A phenylalanine on a loop of a tautomerase from Xanthomonadales sits among charged residues and a short helix, forming the site that this nanobody faces. All structures and outcomes here are computed predictions, untested by experiment.

Target: MPFTRVAIPAGTPQMQKASIARAVHAAMVATIAIPEDDFFQLLSEYQPGDFHFDRSFLGHLRSDQMVVVQITLRRGRSDAMKRNLYENITLHLGRAADIRPEDVFIYLVENDFSDWSVGGGRMSMEIQMQAGSNVRAA

Starting nanobody: QVQLQESGGGLVEAGGSLRLSCLGSGLNFGNMLFGWFRQAPGKEREFVASIDSGTGSTNYADSVKGRFTISRDNAKNTVYLQMSSLKPEDTAVYYCAGLDLEDYSVWGQGTQVTVSS

Structure prediction before any mutation:
């Protein structure tokens, strides 16, 4: 189960926020095989003066309309899957929310099964296997 | 298809030892959380031990700490449970389970362990 943070410019219309959130999630479902209903995403707005960034780092010319996508997820996915994820997030954001590719900034934070407590102060891996509702078919 | 197959169960005297094995097939074995669970007649299934196959990090129920050791061999797609100092209250069906990166679980069919006094 990933957790996603998306930072967007202040004043982004609510319908565009919804489009951004859905675009990022759809890209993750398509490329890293998470369940569609396994959806944890936090949008936040930034003021123009609160975000400082290099306008041309690695030759990418950025505007004031940057979208930052941070995804925290368990390690073990290949570089090929990650490459495909970045491409699809960027494509979906362009198509669904009119975000320029050069304004999409993505990074991953990888961790382990023991690094999650999603409620009750419980280590999530200790209870996840007991559920049984997401059992793979033989 | 993904499968887990337990083996090594049987009848053992109190104070004895037994090693359970769990062979995985069709799995991304090196990127999973594996566990052993047990269920005695008339009781709910309970956690025994877990291992992160990638890091080797382990966790144990208090009732088995110091007596049981979980381990894995990723090259053989196998998880082990070494049980020692066995007690009659360890009598149960032992299940191997795995959790993958996609939050799906897979369960073995179970193997019977019977500890006689």
């Amino acid at each position: 189960m990933p957790f996603t943070r998306v930072a967007i410019p202040a004043g982004t219309p609510q319908m565009q926020k919804a489009s951004i959130a859905r675009a990022v999630h759809a890209a993750m479902v398509a490329t890293i095989a998470i369940p569609e209903d396994d959806f944890f995403q936090l949008l936040s707005e930034y003021q123009p003066g609160d975000f400082h960034f290099d306008r041309s780092f690695l030759g990418h010319l950025r505007s004031d309309q940057m979208v930052v996508v941070q995804i925290t997820l368990r390690r073990g996915r290949s570089d090929a899957m990650k490459r495909n994820l970045y491409e699809n997030i960027t494509l979906h954001l362009g198509r669904a929310a009119d975000i320029r590719p050069e304004d999409v900034f993505i990074y991953l934070v990888e961790n382990d099964f023991s690094d999650w407590s999603v409620g009750g102060g419980r280590m999530s891996m200790e209870i996840q296997m007991q559920a049984g509702s997401n059992v793979r078919a033989a | 298809q993904v499968q887990l197959q337990e083996s090594g169960g049987g009848l053992v005297e109190a104070g004895g030892s037994l090693r359970l094995s769990c062979l995985g097939s069709g799995l991304n074995f090196g990127n999973m959380l594996f566990g052993w669970f047990r269920q005695a007649p008339g009781k709910e299934r309970e956690f025994v031990a877990s291992i992160d196959s990638g890091t080797g990090s382990t966790n144990y129920a208090d009732s088995v700490k110091g007596r049981f050791t979980i381990s894995r061999d990723n090259a053989k797609n196998t998880v082990y449970l070494q049980m020692s100092s066995l007690k009659p209250e360890d009598t149960a069906v032992y299940y191997c389970a795995g959790l993958d990166l996609e939050d799906y679980s897979v369960w073995g069919q179970g193997t019977q362990v019977t500890v006689s006094s």

Numbering is sequential along each chain, not by antibody convention. Initially, binder Leu33, Leu99 and Leu101 touch that phenylalanine, Phe113, while framework Phe37 and Trp107 meet Met129 on the target's helix. Each design modifies the parent, the best sequence so far.

## Design 1

Q: What does Gly98→Asp do in CDR3?

A: The predicted effect is negative. Glycine only grazes target Met129, and aspartate yields no reliable binding pose. A charged side chain may fit poorly here.

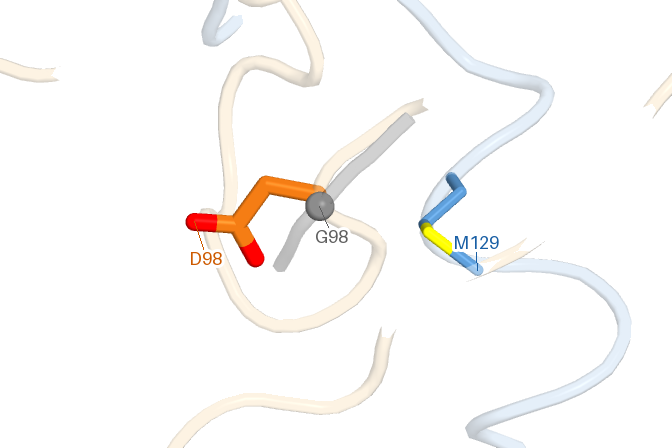
Gly98→Asp overlaid on the parent's pose, with the old residue gray, the new orange and target Met129 blue. These views use one predicted model apiece and draw its polar contacts as dashes; a bond that most other predictions lack is treated as absent in the text.

## Design 2

Q: How does Gly98→Leu fare?

A: It is predicted to diminish binding. The light touch on target Met129 again gives way to an uncertain pose. Since charged and hydrophobic replacements both lose, space is probably limiting.

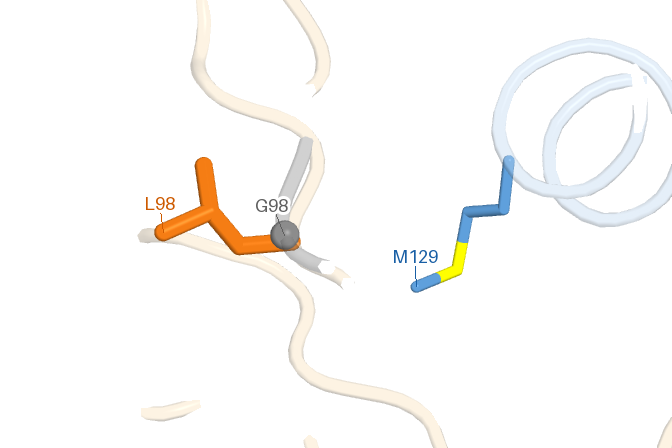
Gly98→Leu beside target Met129.

## Design 3

Q: What follows from Asp52→Glu/Ser53→Pro/Gly54→Ile in CDR2?

A: The trio is predicted to boost binding and becomes the parent. Asp52 merely sits near the like-charged target Asp112. The longer glutamate remains close but packs against Asp112 and Phe113, hydrogen-bonding to Ser114 and the backbones of Phe113 and Ser114. At previously idle positions, Pro53 meets target Phe113 and Ile54 meets target Arg75. Any of the three may contribute.

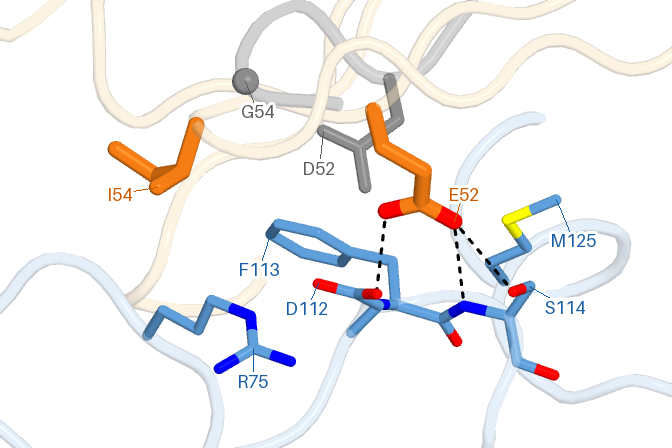
Asp52→Glu/Gly54→Ile with target Arg75, Asp112, Phe113 and Ser114.

## Design 4

Q: What about Asn31→Leu/Met32→Tyr/Ser105→Pro, spanning CDR1 and CDR3?

A: Together they have a negative predicted effect. Leu31 still touches target Gly76 but loses asparagine's hydrogen bond to its backbone, and position 32 stays disengaged. Pro105 exchanges serine's contacts with target Met129 and Gly132 for glancing ones with Gln128 and Ala131. The lost contacts may explain the decline.

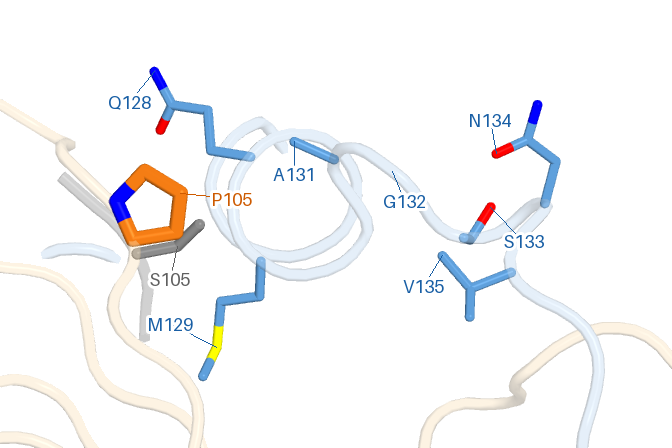
Ser105→Pro along target residues Gln128 to Val135.

## Design 5

Q: How does Thr55→Glu/Asp100→Trp, in CDR2 and CDR3, compare?

A: It is predicted to diminish binding sharply. Both original residues only brush the target, and the variant has no dependable pose, so contacts cannot explain the loss.

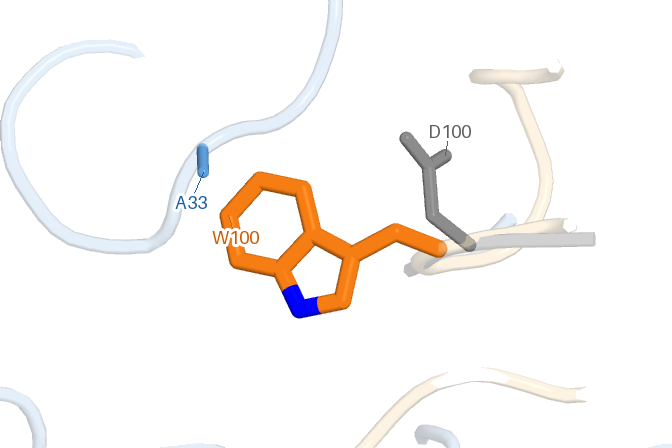
Asp100→Trp with target Ala33.

## Design 6

Q: What does Ser57→Arg do in CDR2?

A: The predicted effect is positive, and the replacement is kept. Serine makes no lasting contact, whereas arginine forms salt bridges with target Asp112 and Asp115 and a hydrogen bond with Ser114. Its length and positive charge appear to suit this acidic loop.

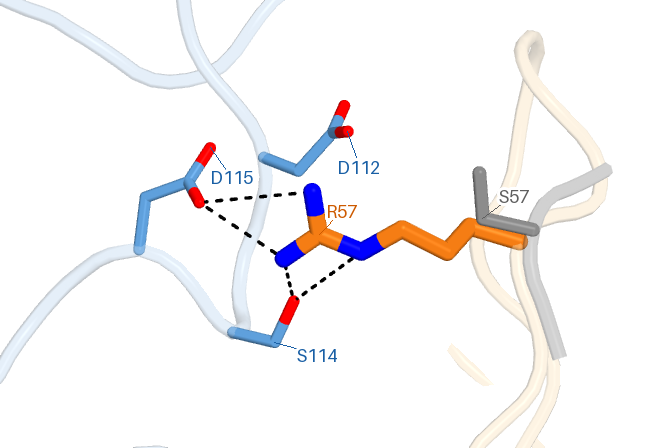
Ser57→Arg with target Asp112, Ser114 and Asp115.

## Design 7

Q: What comes of Gly35→Tyr/Asp103→Leu, in CDR1 and CDR3?

A: The predicted effect is strongly negative. Leu103 rests against target Arg74 and Phe113, giving up aspartate's salt bridge to Arg74 and hydrogen bond to Gln128. Tyr35 presses on target Met129, which glycine only skims, and bonds to the Met125 backbone. The nanobody shifts, so added bulk, lost polar contacts or both may be responsible.

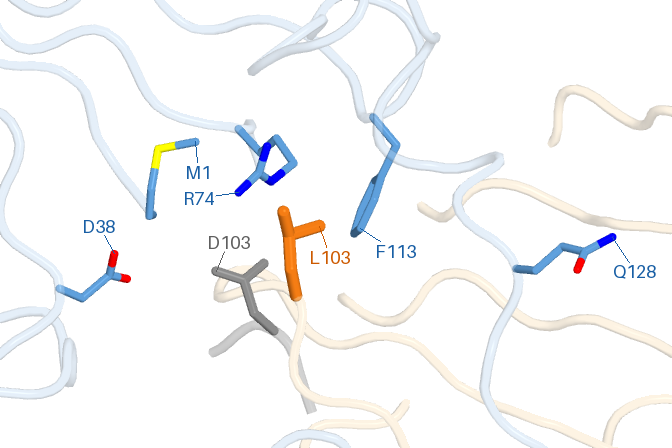
Asp103→Leu with target Asp38, Arg74, Phe113 and Gln128.

## Design 8

Q: And Leu33→Ala/Tyr104→Phe, in the same loops?

A: This pair is predicted to boost binding and carries forward. Binder Ala33 retains target Phe113 but releases Met125 and Met129. Phe104 lies against target Asn134 and Arg136, whereas tyrosine only grazes Val135. Binder Ala97 also gains contact with target Met129, perhaps because the surfaces settle closer. Neither replacement is tested alone.

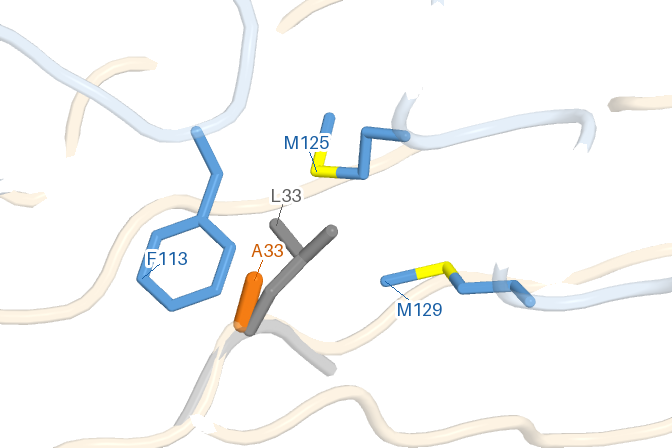
Leu33→Ala with target Phe113, Met125 and Met129.

## Design 9

Q: What happens with Ser105→Asp in CDR3?

A: Predicted binding diminishes greatly. Serine hydrogen-bonds to the target backbone at Gln128 and Gly132. Aspartate touches Gly132 and bonds to the Ser133 backbone instead, while binder Val106 loses target Asn134. A negative charge probably sits badly among the carbonyls at this helix end.

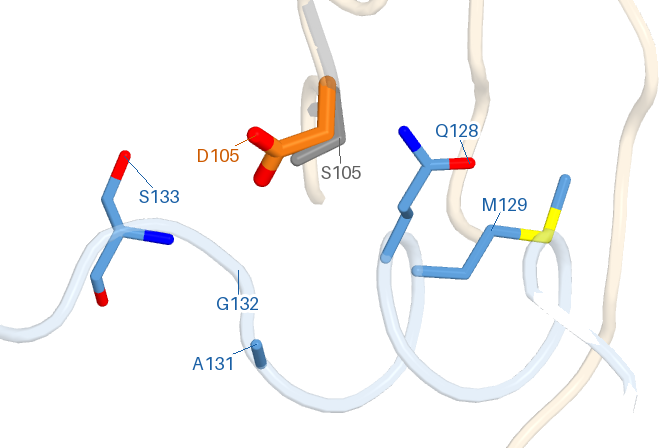
Ser105→Asp with target Gln128, Gly132 and Ser133.

## Design 10

Q: How does Asn31→Tyr/Ala97→Met, in CDR1 and CDR3, perform?

A: A large negative effect is predicted. In the parent, Asn31 bonds to the backbone of target Gly76 and Ala97 touches target Met129. The variant cannot be placed confidently, possibly because one or both larger side chains crowd the interface.

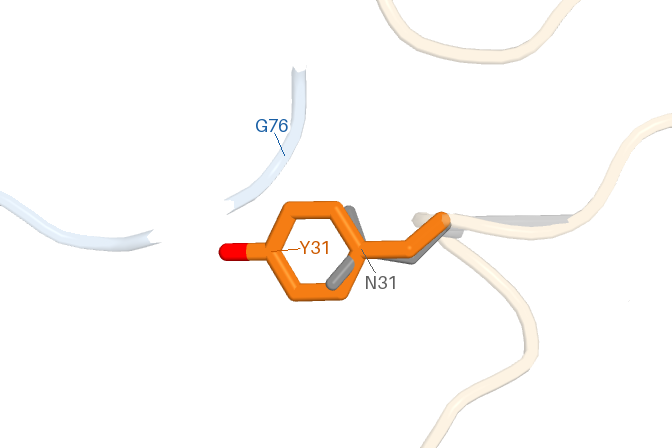
Asn31→Tyr beside target Gly76.

## Design 11

Q: What does Asp103→Ser do in CDR3?

A: The predicted effect is neutral, so the parent stays. Serine keeps the hydrogen bond to target Gln128 but loses both attraction to Arg74 and repulsion from Asp38. These changes may cancel.

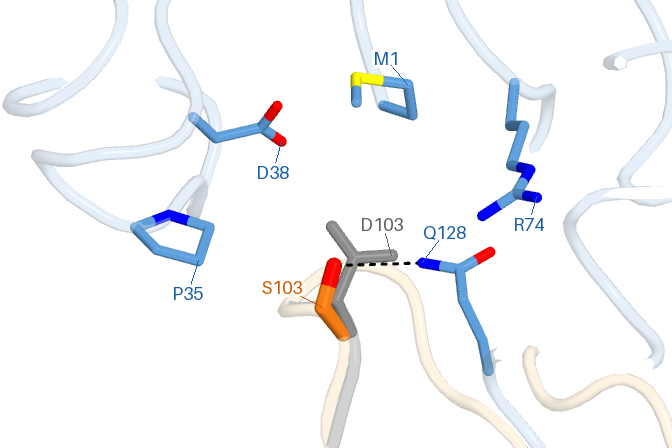
Asp103→Ser with target Asp38, Arg74 and Gln128.

## Design 12

Q: What about Thr55→Ser/Ser105→Asn, in CDR2 and CDR3?

A: Predicted binding is essentially unchanged, and neither replacement is kept. Position 55 trades packing against target Arg75 for a hydrogen bond to Asp112. Asn105 bonds to the target backbone at Gln128 and Met129 instead of Gln128 and Gly132. Unlike aspartate, it can donate hydrogen bonds, which may explain the tolerance.

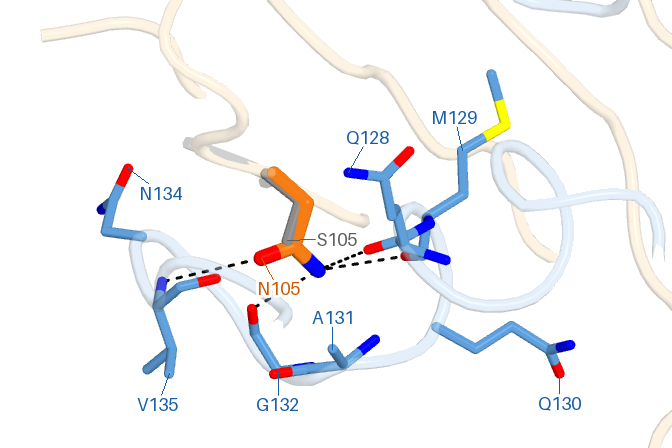
Ser105→Asn with target Gln128, Met129 and Gly132.

## Design 13

Q: What results from Asp103→Glu/Ser105→Pro in CDR3?

A: The predicted effect is positive, giving a new parent. Glu103 loses the salt bridge to target Arg74 and remains near Asp38, but keeps the Gln128 bond, adds one to the Met1 backbone and touches Pro35. Pro105 swaps serine's hydrogen bonds for packing against target Met129, Ala131 and Gly132. Proline also appears in the losing Design 4, so its value may depend on the surrounding sequence.

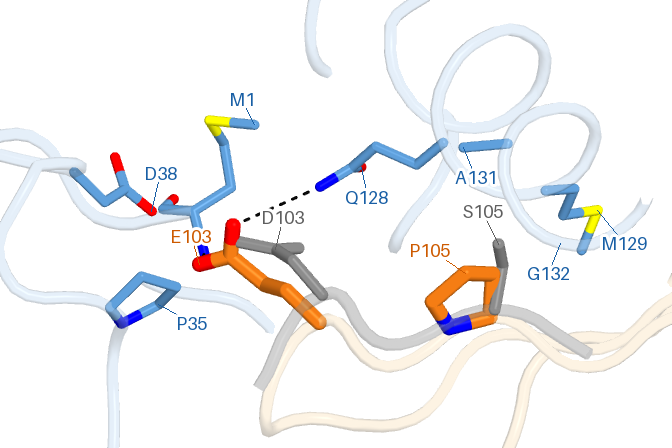
Asp103→Glu/Ser105→Pro with target Met1, Pro35, Gln128, Met129 and Gly132.

## Design 14

Q: How does Ala97→Leu/Glu102→Val fare in CDR3?

A: It is predicted to diminish binding severely. The positions keep their respective target partners, Met129 and Ala33, yet binder Leu101 loses its backbone bond to target Arg77 and binder Glu103 leaves target Pro35. The replacements may disturb how the loop sits.

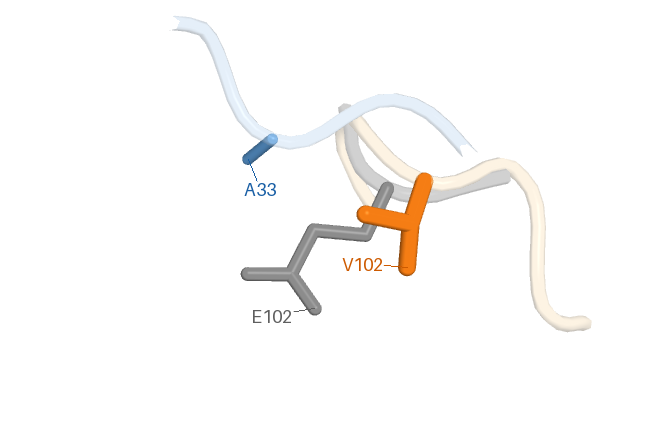
Glu102→Val beside target Ala33.

## Design 15

Q: What follows from Glu52→Ile/Asn59→Tyr in CDR2?

A: The predicted effect is heavily negative. Ile52 touches target Asp112, Phe113 and Met125 but cannot reproduce glutamate's hydrogen bonds. Tyr59 turns a faint contact with target Ser114 into a hydrogen bond, apparently without compensating.

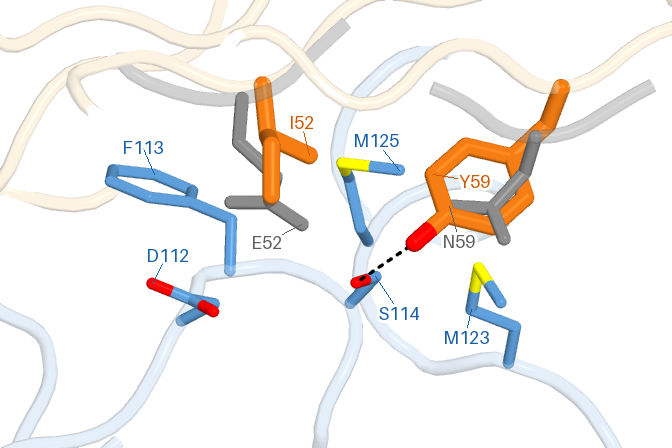
Glu52→Ile/Asn59→Tyr with target Asp112, Phe113, Ser114 and Met125.

## Design 16

Q: What does Glu52→Ser/Pro53→Val do in CDR2?

A: Predicted binding diminishes steeply. Both new residues hydrogen-bond to target Asp112, valine through its backbone, and Val53 preserves contact with target Phe113. Glutamate's bonds to target Phe113 and Ser114 vanish again, suggesting that they outweigh any relief from charge repulsion.

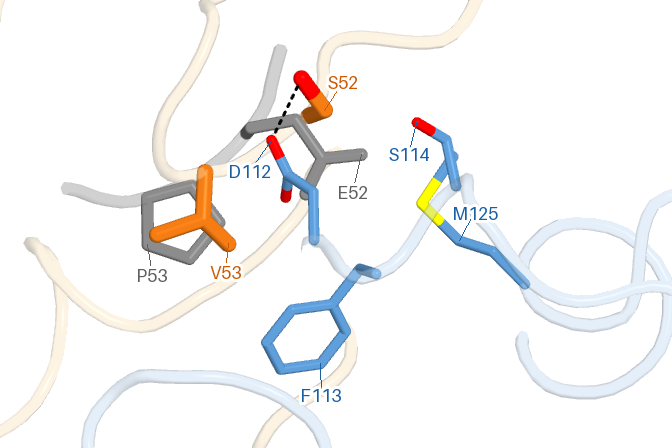
Glu52→Ser/Pro53→Val with target Asp112, Phe113 and Ser114.

## What the target wants

Design 13 is the best overall, with a large predicted boost in binding over the start. It carries Leu33→Ala/Asp52→Glu/Ser53→Pro/Gly54→Ile/Ser57→Arg/Asp103→Glu/Tyr104→Phe/Ser105→Pro.

Final nanobody: QVQLQESGGGLVEAGGSLRLSCLGSGLNFGNMAFGWFRQAPGKEREFVASIEPITGRTNYADSVKGRFTISRDNAKNTVYLQMSSLKPEDTAVYYCAGLDLEEFPVWGQGTQVTVSS

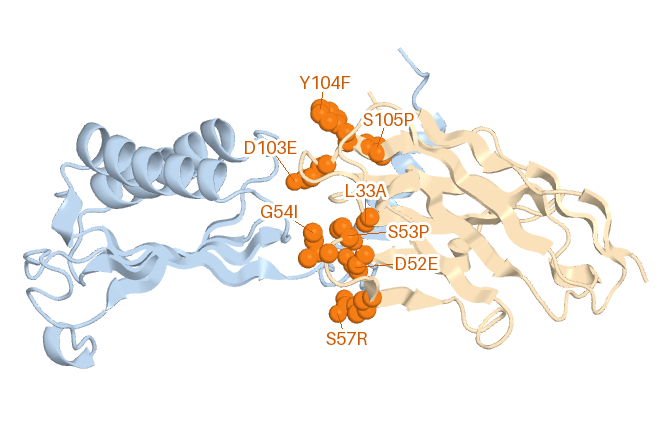
The final complex, with the target pale blue, the binder pale orange and changed side chains as orange spheres.

The predictions favor nonpolar side chains around target Phe113, supplied by binder Ala33, Pro53, Leu99 and Leu101, and around target Met129, supplied by binder Phe37, Ala97, Leu99, Pro105 and Trp107. Long polar side chains suit the target's acidic loop: binder Glu52 for hydrogen bonds, and Arg57, the only individually isolated gain, for salt bridges. Binder position 103 appears to need a hydrogen-bonding partner for target Gln128, and Asn31 provides one for target Gly76.

The predictions argue for keeping binder Gly98 and avoiding aspartate at 105. Less certainly, because the replacements come in groups, they disfavor losing Glu52, placing leucine at 103, or adding bulk at 31, 35 and 97.